# Mutating a nanobody against a polyketide cyclase/dehydrase

Target, a polyketide cyclase/dehydrase from Alphaproteobacteria: MSEQRGADYAVIEIRGDVDRPVGEVWPIVGGFFDLDKWLGVPCVAQSGDGGIGSIRLVGDAIIEPMIGATQYSYTYAQTEGPMAPFFYHGTVACEGRGEARATIVYTLVYDQSSMDAQKRASERTRIEARFGGAIEAMKRAVLA

Starting nanobody, numbered sequentially along its chain: EVQLVESGGGLVQAGGSLRLSCVASGITYGLYYMAWYRQPPGNERDWVATIYDDNTKYADSVKGRFTVSRDNAKNTLYLQMNSLEPEDTATYYCWDWDHLIWGQGTLVTVSS

In silico complex, binder last:
């Protein structure tokens, strides 16, 4: 149940298990500029080498800077695109499940303070469907 | 199952106009974030236009000549193409960001 005052962040976590170790999964799904390996539209470097501070252009319309990373995760924001007004950031991560398996984890955070209840519900539904599809596309790319 | 079907392509003389349609079926929450791409013969697929909310963006090569719009009641995305040039000859595809799918394409041929 969301707060009625102050910041009202939505947090959505979507997980997909893959019968491959992290070392096989991350090179396929973890490249900041490599979204076209699974997304279906172009992703090009606008600046940077793929590390923190890099900027990617997604689908020729969305601008996303990389703002943080660990060995098996990265976090990006959106400065131009449909979620930019809501201070969106997303994290792609890969977690080990023993030595032979992994889980791809996509965590999305955005500020829904300006949305009414109907908009919040419809946005959650749309976002869960989109990033659920992204997880399935990433799993297909790993298993190909 | 979500499907996108483009229509409205054909043969047109340079300077002419066409309106392309992309009809979506099998969706449950409407068309929110859509784009047009095109693939000229023998070339890679190029971005044309994008629409989300009240925002539109265009490739430099089509600015001022093409207009993207949508009709949510009909689940349809449009591309109005004016002042067509032979360089606009391509198969035109719609892309749905929310479902991560392409349409099948519609061929536009602009003769000089």
């Amino acid at each position: 149940m969301s707060e009625q005052r102050g910041a009202d962040y939505a947090v959505i976590e979507i997980r997909g298990d893959v019968d491959r170790p992290v070392g096989e999964v991350w090179p396929i799904v973890g490249g900041f500029f490599d979204l076209d390996k699974w997304l279906g539209v172009p992703c090009v470097a606008q600046s940077g080498d793929g590390g923190i501070g890099s900027i990617r252009l997604v689908g020729d319309a969305i601008i996303e800077p990389m703002i943080g990373a660990t060995q098996y995760s990265y976090t990006y924001a959106q400065t131009e695109g449909p979620m930019a007004p809501f201070f969106y950031h997303g994290t792609v991560a890969c977690e080990g499940r023993g030595e032979a398996r992994a889980t791809i984890v996509y965590t999305l955070v955005y500020d829904q303070s300006s949305m009414d209840a109907q908009k919040r519900a419809s946005e959650r539904t749309r976002i869960e469907a989109r990033f659920g599809g992204a997880i399935e596309a990433m799993k297909r790319a790993v298993l190909a | 199952e979500v499907q996108l079907v483009e229509s409205g392509g054909g043969l047109v003389q340079a300077g002419g106009s066409l309106r392309l349609s992309c009809v979506a079926s099998g969706i449950t929450y409407g068309l929110y974030y859509m784009a047009w791409y095109r693939q000229p013969p023998g070339n890679e697929r190029d971005w044309v236009a994008t629409i989300y909310d009240d925002n539109t963006k265009y490739a430099d090569s089509v600015k001022g000549r093409f207009t993207v719009s949508r009709d949510n009641a009909k689940n349809t995305l449009y591309l109005q193409m004016n002042s067509l040039e032979p360089e606009d000859t391509a198969t035109y595809y719609c892309w749905d960001w929310d479902h991560l799918i392409w349409g099948q394409g519609t061929l536009v041929t602009v003769s000089s």

Every structure and effect on binding described here was computed rather than measured.

1. The mutation Y52L, in CDR2, lowered predicted affinity. The binder's Tyr52 had rested against target loop residues Gly81 and Pro82 and hydrogen-bonded to the Gly81 backbone. Leucine, which is shorter and has no hydroxyl, kept only the proline contact, a likely reason for the decline. The starting sequence remained the working design.

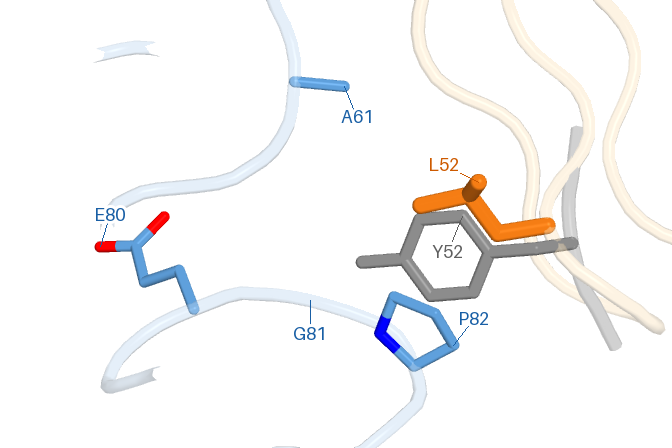
Y52L beside target Glu80, Gly81 and Pro82, with the old side chain in gray, the new one in orange and target residues in blue. Here and below, any dashes link polar atoms that lie close in one sampled model; the discussion ignores those that don't recur across predictions.

2. With W97Y, in CDR3, the modelled interaction got stronger. Tryptophan had lain against the target's hydrophobic Leu39, Val41, Val58 and Ile62. Tyrosine kept only Ile62 of these, but met target Arg130 through both packing and hydrogen bonding. The binder's Leu100 also reached Arg130, and its Trp95 gained target Pro42 and Gly59. These additions apparently outweighed the losses, and the mutant became the working design.

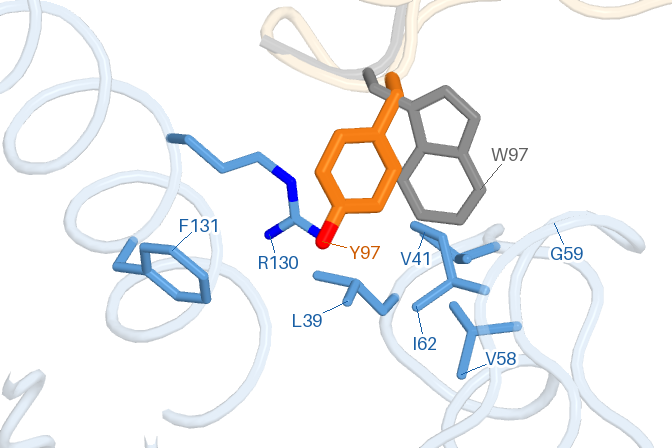
W97Y among target Leu39, Val41, Val58, Ile62 and Arg130.

3. D53S, in CDR2, left predicted affinity about the same. Neither aspartate nor serine made a lasting contact with the target in this background, so removing the charge presumably mattered little. Asp53 was retained.

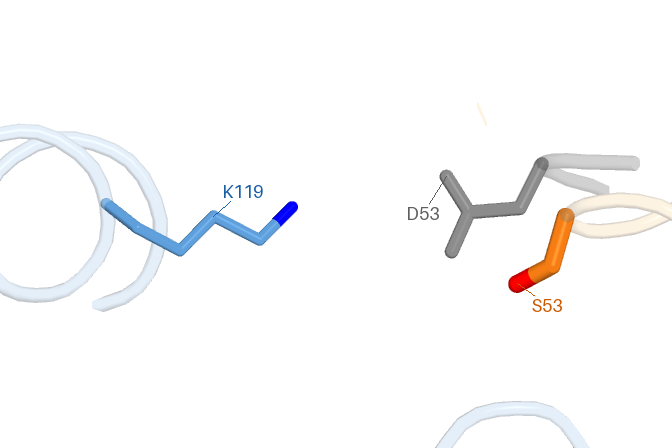
D53S shown with target Lys119.

4. Predicted affinity rose with the CDR1 double mutation Y32F/Y33F. Without their hydroxyls, both rings kept their target partners: Pro82 and Arg126 for Phe32, and Ile62 and Pro82 for Phe33. The binder's Phe33 and Lys57 also picked up packing against target Ala61. Plain rings may suit this largely nonpolar patch, although neither mutation can be credited alone. Both were carried forward.

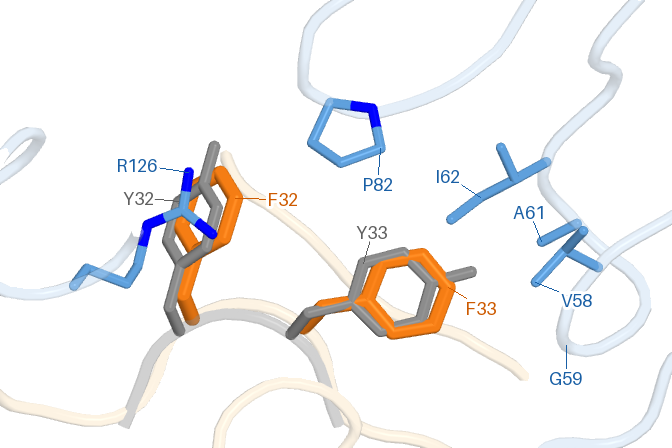
Y32F/Y33F with target Ala61, Ile62, Pro82 and Arg126.

5. D98R, in CDR3, made the modelled interaction much weaker. The binder's Asp98 had formed a salt bridge with Arg126 on a target helix. Arginine paired with target Glu123 instead, but brought a positive charge close to Arg126. The nanobody shifted, and its Tyr29 lost target Arg126 and Ala129 while gaining Gln118. Exchanging attraction for repulsion probably drove the loss, and the mutant was discarded.

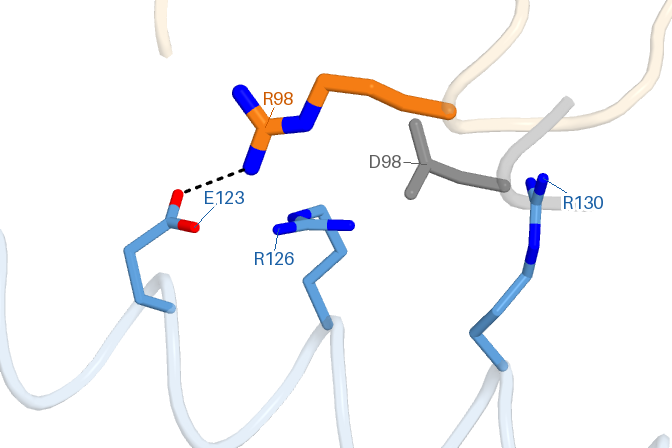
D98R with target Glu123, Arg126 and Arg130.

6. Predicted affinity fell when F32W enlarged a CDR1 ring. Tryptophan preserved the contacts with target Pro82 and Arg126 and added a hydrogen bond to Glu123. However, packing disappeared between binder Phe33 and target Ala61, and between binder Lys57 and target Glu80. The extra bulk may have disturbed the surrounding fit. Phe32 stayed.

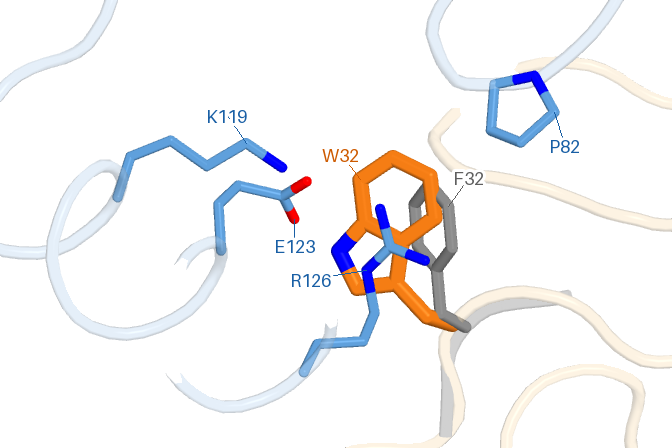
F32W near target Pro82, Glu123 and Arg126.

7. F32L, at the same site, weakened the modelled interaction. Leucine lost target Pro82 and only grazed Glu123 and Arg126. As with tryptophan, the binder's Phe33 and Lys57 gave up packing against target Ala61 and Glu80, so changes beyond the mutated residue may have contributed. The working design was unchanged.

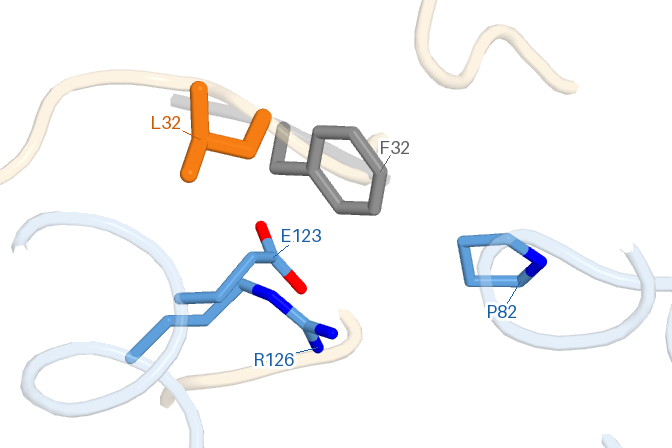
F32L alongside target Pro82, Glu123 and Arg126.

8. The polar substitution F32N had no clear effect on predicted affinity. Asparagine lost target Arg126 and merely brushed Pro82, which suggests that the ring was dispensable. Binder Tyr52 regained its hydrogen bond to the target's Gly81 backbone, perhaps in compensation. Unlike in the tryptophan and leucine mutants, binder Phe33 also stayed against target Ala61. The mutation was not adopted.

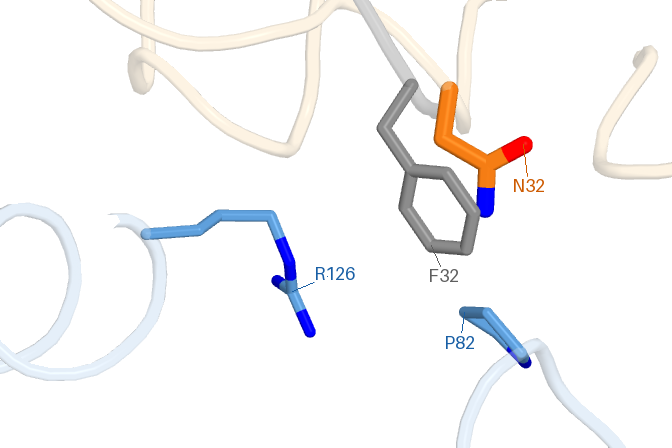
F32N with target Pro82 and Arg126.

9. W95S, in CDR3, caused a steep fall in predicted affinity. The broad indole of binder Trp95 had covered target Val41, Pro42 and Gly59, whereas serine held no stable contact. Binder Tyr97 also lost target Ile62. So small a side chain probably left a gap in the hydrophobic packing, and tryptophan was kept.

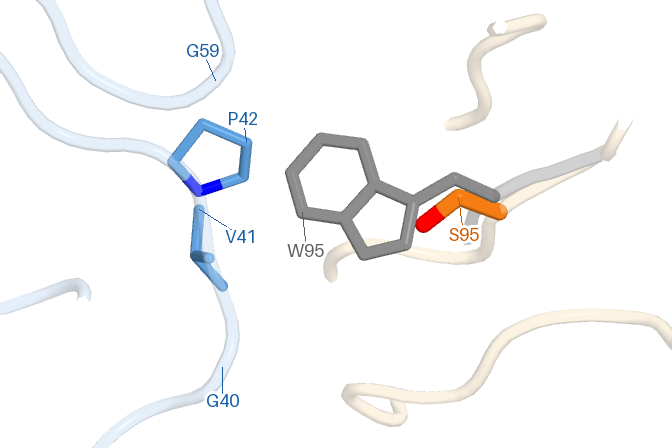
W95S beside target Gly40, Val41, Pro42 and Gly59.

10. Y29F, in CDR1, strengthened the modelled interaction. Tyrosine had leaned on Arg126 and Ala129 of the target helix, and phenylalanine kept both while adding Thr125. Elsewhere, binder Asp53 formed a salt bridge with target Lys119. Removing the hydroxyl may have let the ring settle more closely along the helix. The mutation joined the working design.

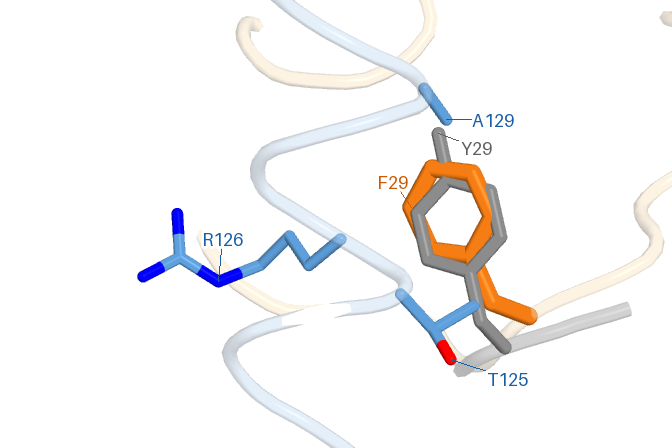
Y29F with target Thr125, Arg126 and Ala129.

11. With Y52K, in CDR2, predicted affinity dropped sharply. Tyrosine had lain over target Gly81 and Pro82, but the lysine mutant could not be placed reliably on the target, so no new contacts explain the result. A flexible, charged chain may be a poor substitute for a flat ring on this loop. The mutant was set aside.

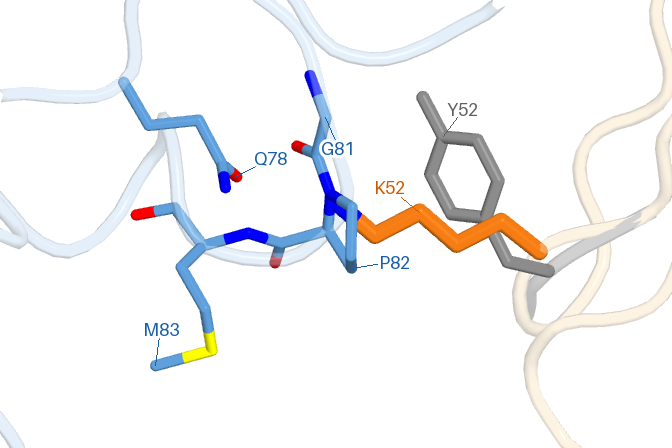
Y52K laid onto the working design's pose, with target Gln78, Gly81, Pro82 and Met83.

12. The modelled interaction became far weaker with F32D, in CDR1. Aspartate gave up the ring's contacts with target Pro82 and Arg126 and placed a negative charge near target Glu123. The salt bridge from binder Asp53 to target Lys119 also broke. Because the similarly sized but neutral asparagine had been tolerated before Y29F was added, repulsion seems a likelier cause than lost packing. The working design kept Phe32.

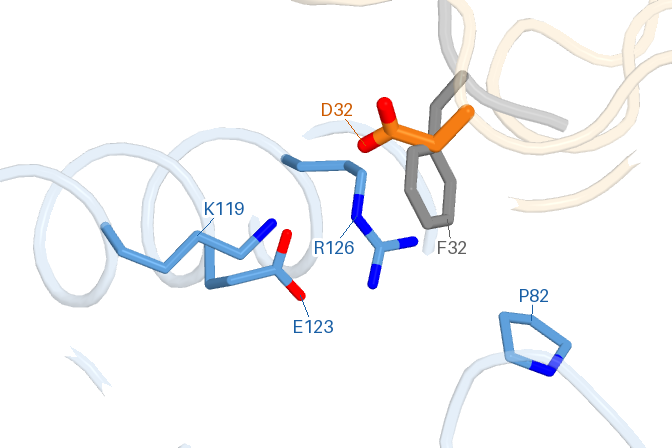
F32D among target Pro82, Lys119, Glu123 and Arg126.

13. T50L, in CDR2, greatly reduced predicted affinity. Leucine touched target Ala61 as threonine had, but binder Lys57 lost both its hydrogen bond to the Ala61 backbone and its salt bridge with target Glu80. Binder Asp53 also parted from target Lys119. The larger side chain may have pushed these polar partners apart, and it was not carried forward.

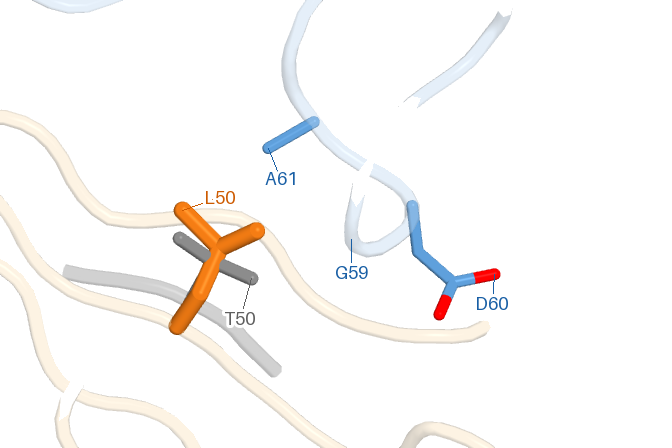
T50L next to target Gly59, Asp60 and Ala61.

14. Y52R, also in CDR2, weakened the modelled interaction severely. Arginine kept target Pro82 but lost Gly81. Binder Phe32 slipped off Pro82, and binder Lys57 lost its hydrogen bond to target Ala61. Taken with the leucine and lysine mutants, this suggests that the site prefers an aromatic ring and tolerates positive charge especially badly. Tyr52 remained.

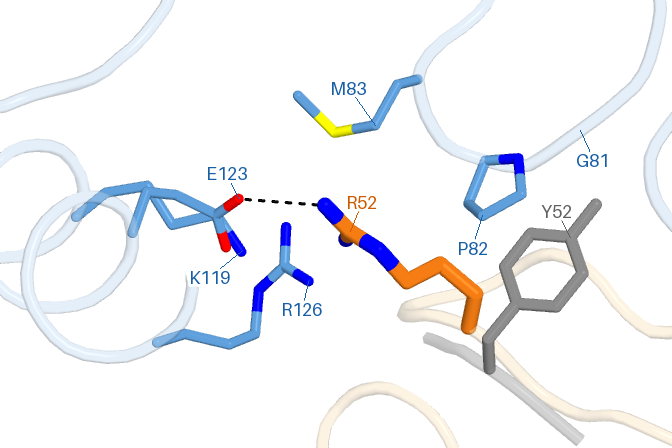
Y52R with target Gly81, Pro82, Met83, Lys119, Glu123 and Arg126.

15. Predicted affinity fell with F29Q, in CDR1. Phenylalanine had spanned target Thr125, Arg126 and Ala129, while glutamine reached only Thr125. Farther away, the binder's Trp95 and Trp102 both lost target Pro42. A flexible amide probably covered the helix less well than a nonpolar ring, and the mutation was dropped.

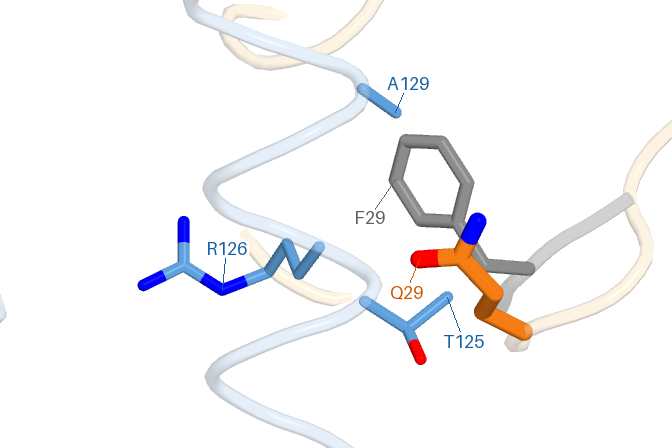
F29Q beside target Thr125, Arg126 and Ala129.

The best design was Y29F/Y32F/Y33F/W97Y, which had a confidently modelled interface and far higher predicted affinity than the starting nanobody.

Final sequence: EVQLVESGGGLVQAGGSLRLSCVASGITFGLFFMAWYRQPPGNERDWVATIYDDNTKYADSVKGRFTVSRDNAKNTLYLQMNSLEPEDTATYYCWDYDHLIWGQGTLVTVSS

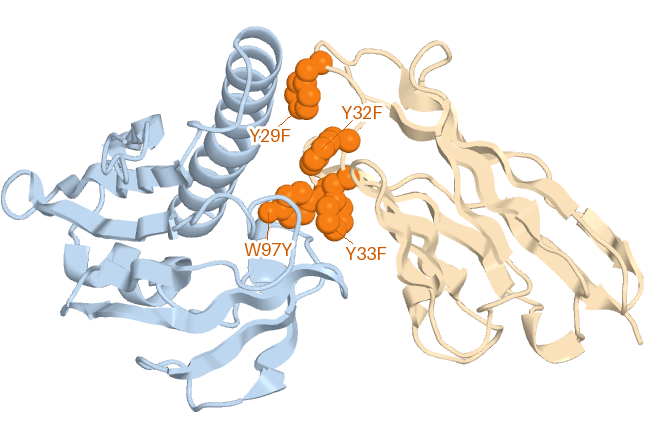
The final complex, with the target in pale blue, the binder in pale orange and the side chains that differ from the start as orange spheres.

Against this target, the predictions favored a binder with an aromatic surface supported by well-placed charges. In CDR3, that meant a large tryptophan at 95 over target Val41, Pro42 and Gly59, a tyrosine at 97 joining target Ile62 and Arg130, and an aspartate at 98 opposite target Arg126. In CDR1, they favored phenylalanine at 29 against the target helix and, as a pair, at 32 and 33 near target Pro82, although 32 also accepted asparagine. In CDR2, they favored tyrosine at 52 over target Gly81 and Pro82, and a compact threonine at 50, which appeared to leave binder Lys57 free to reach target Ala61 and Glu80.

The predictions weighed most heavily against positive charge at binder positions 52 and 98, negative charge at 32, a bulkier residue at 50 and a small one at 95. Leucine at 32 or 52, tryptophan at 32 and glutamine at 29 were also disfavored.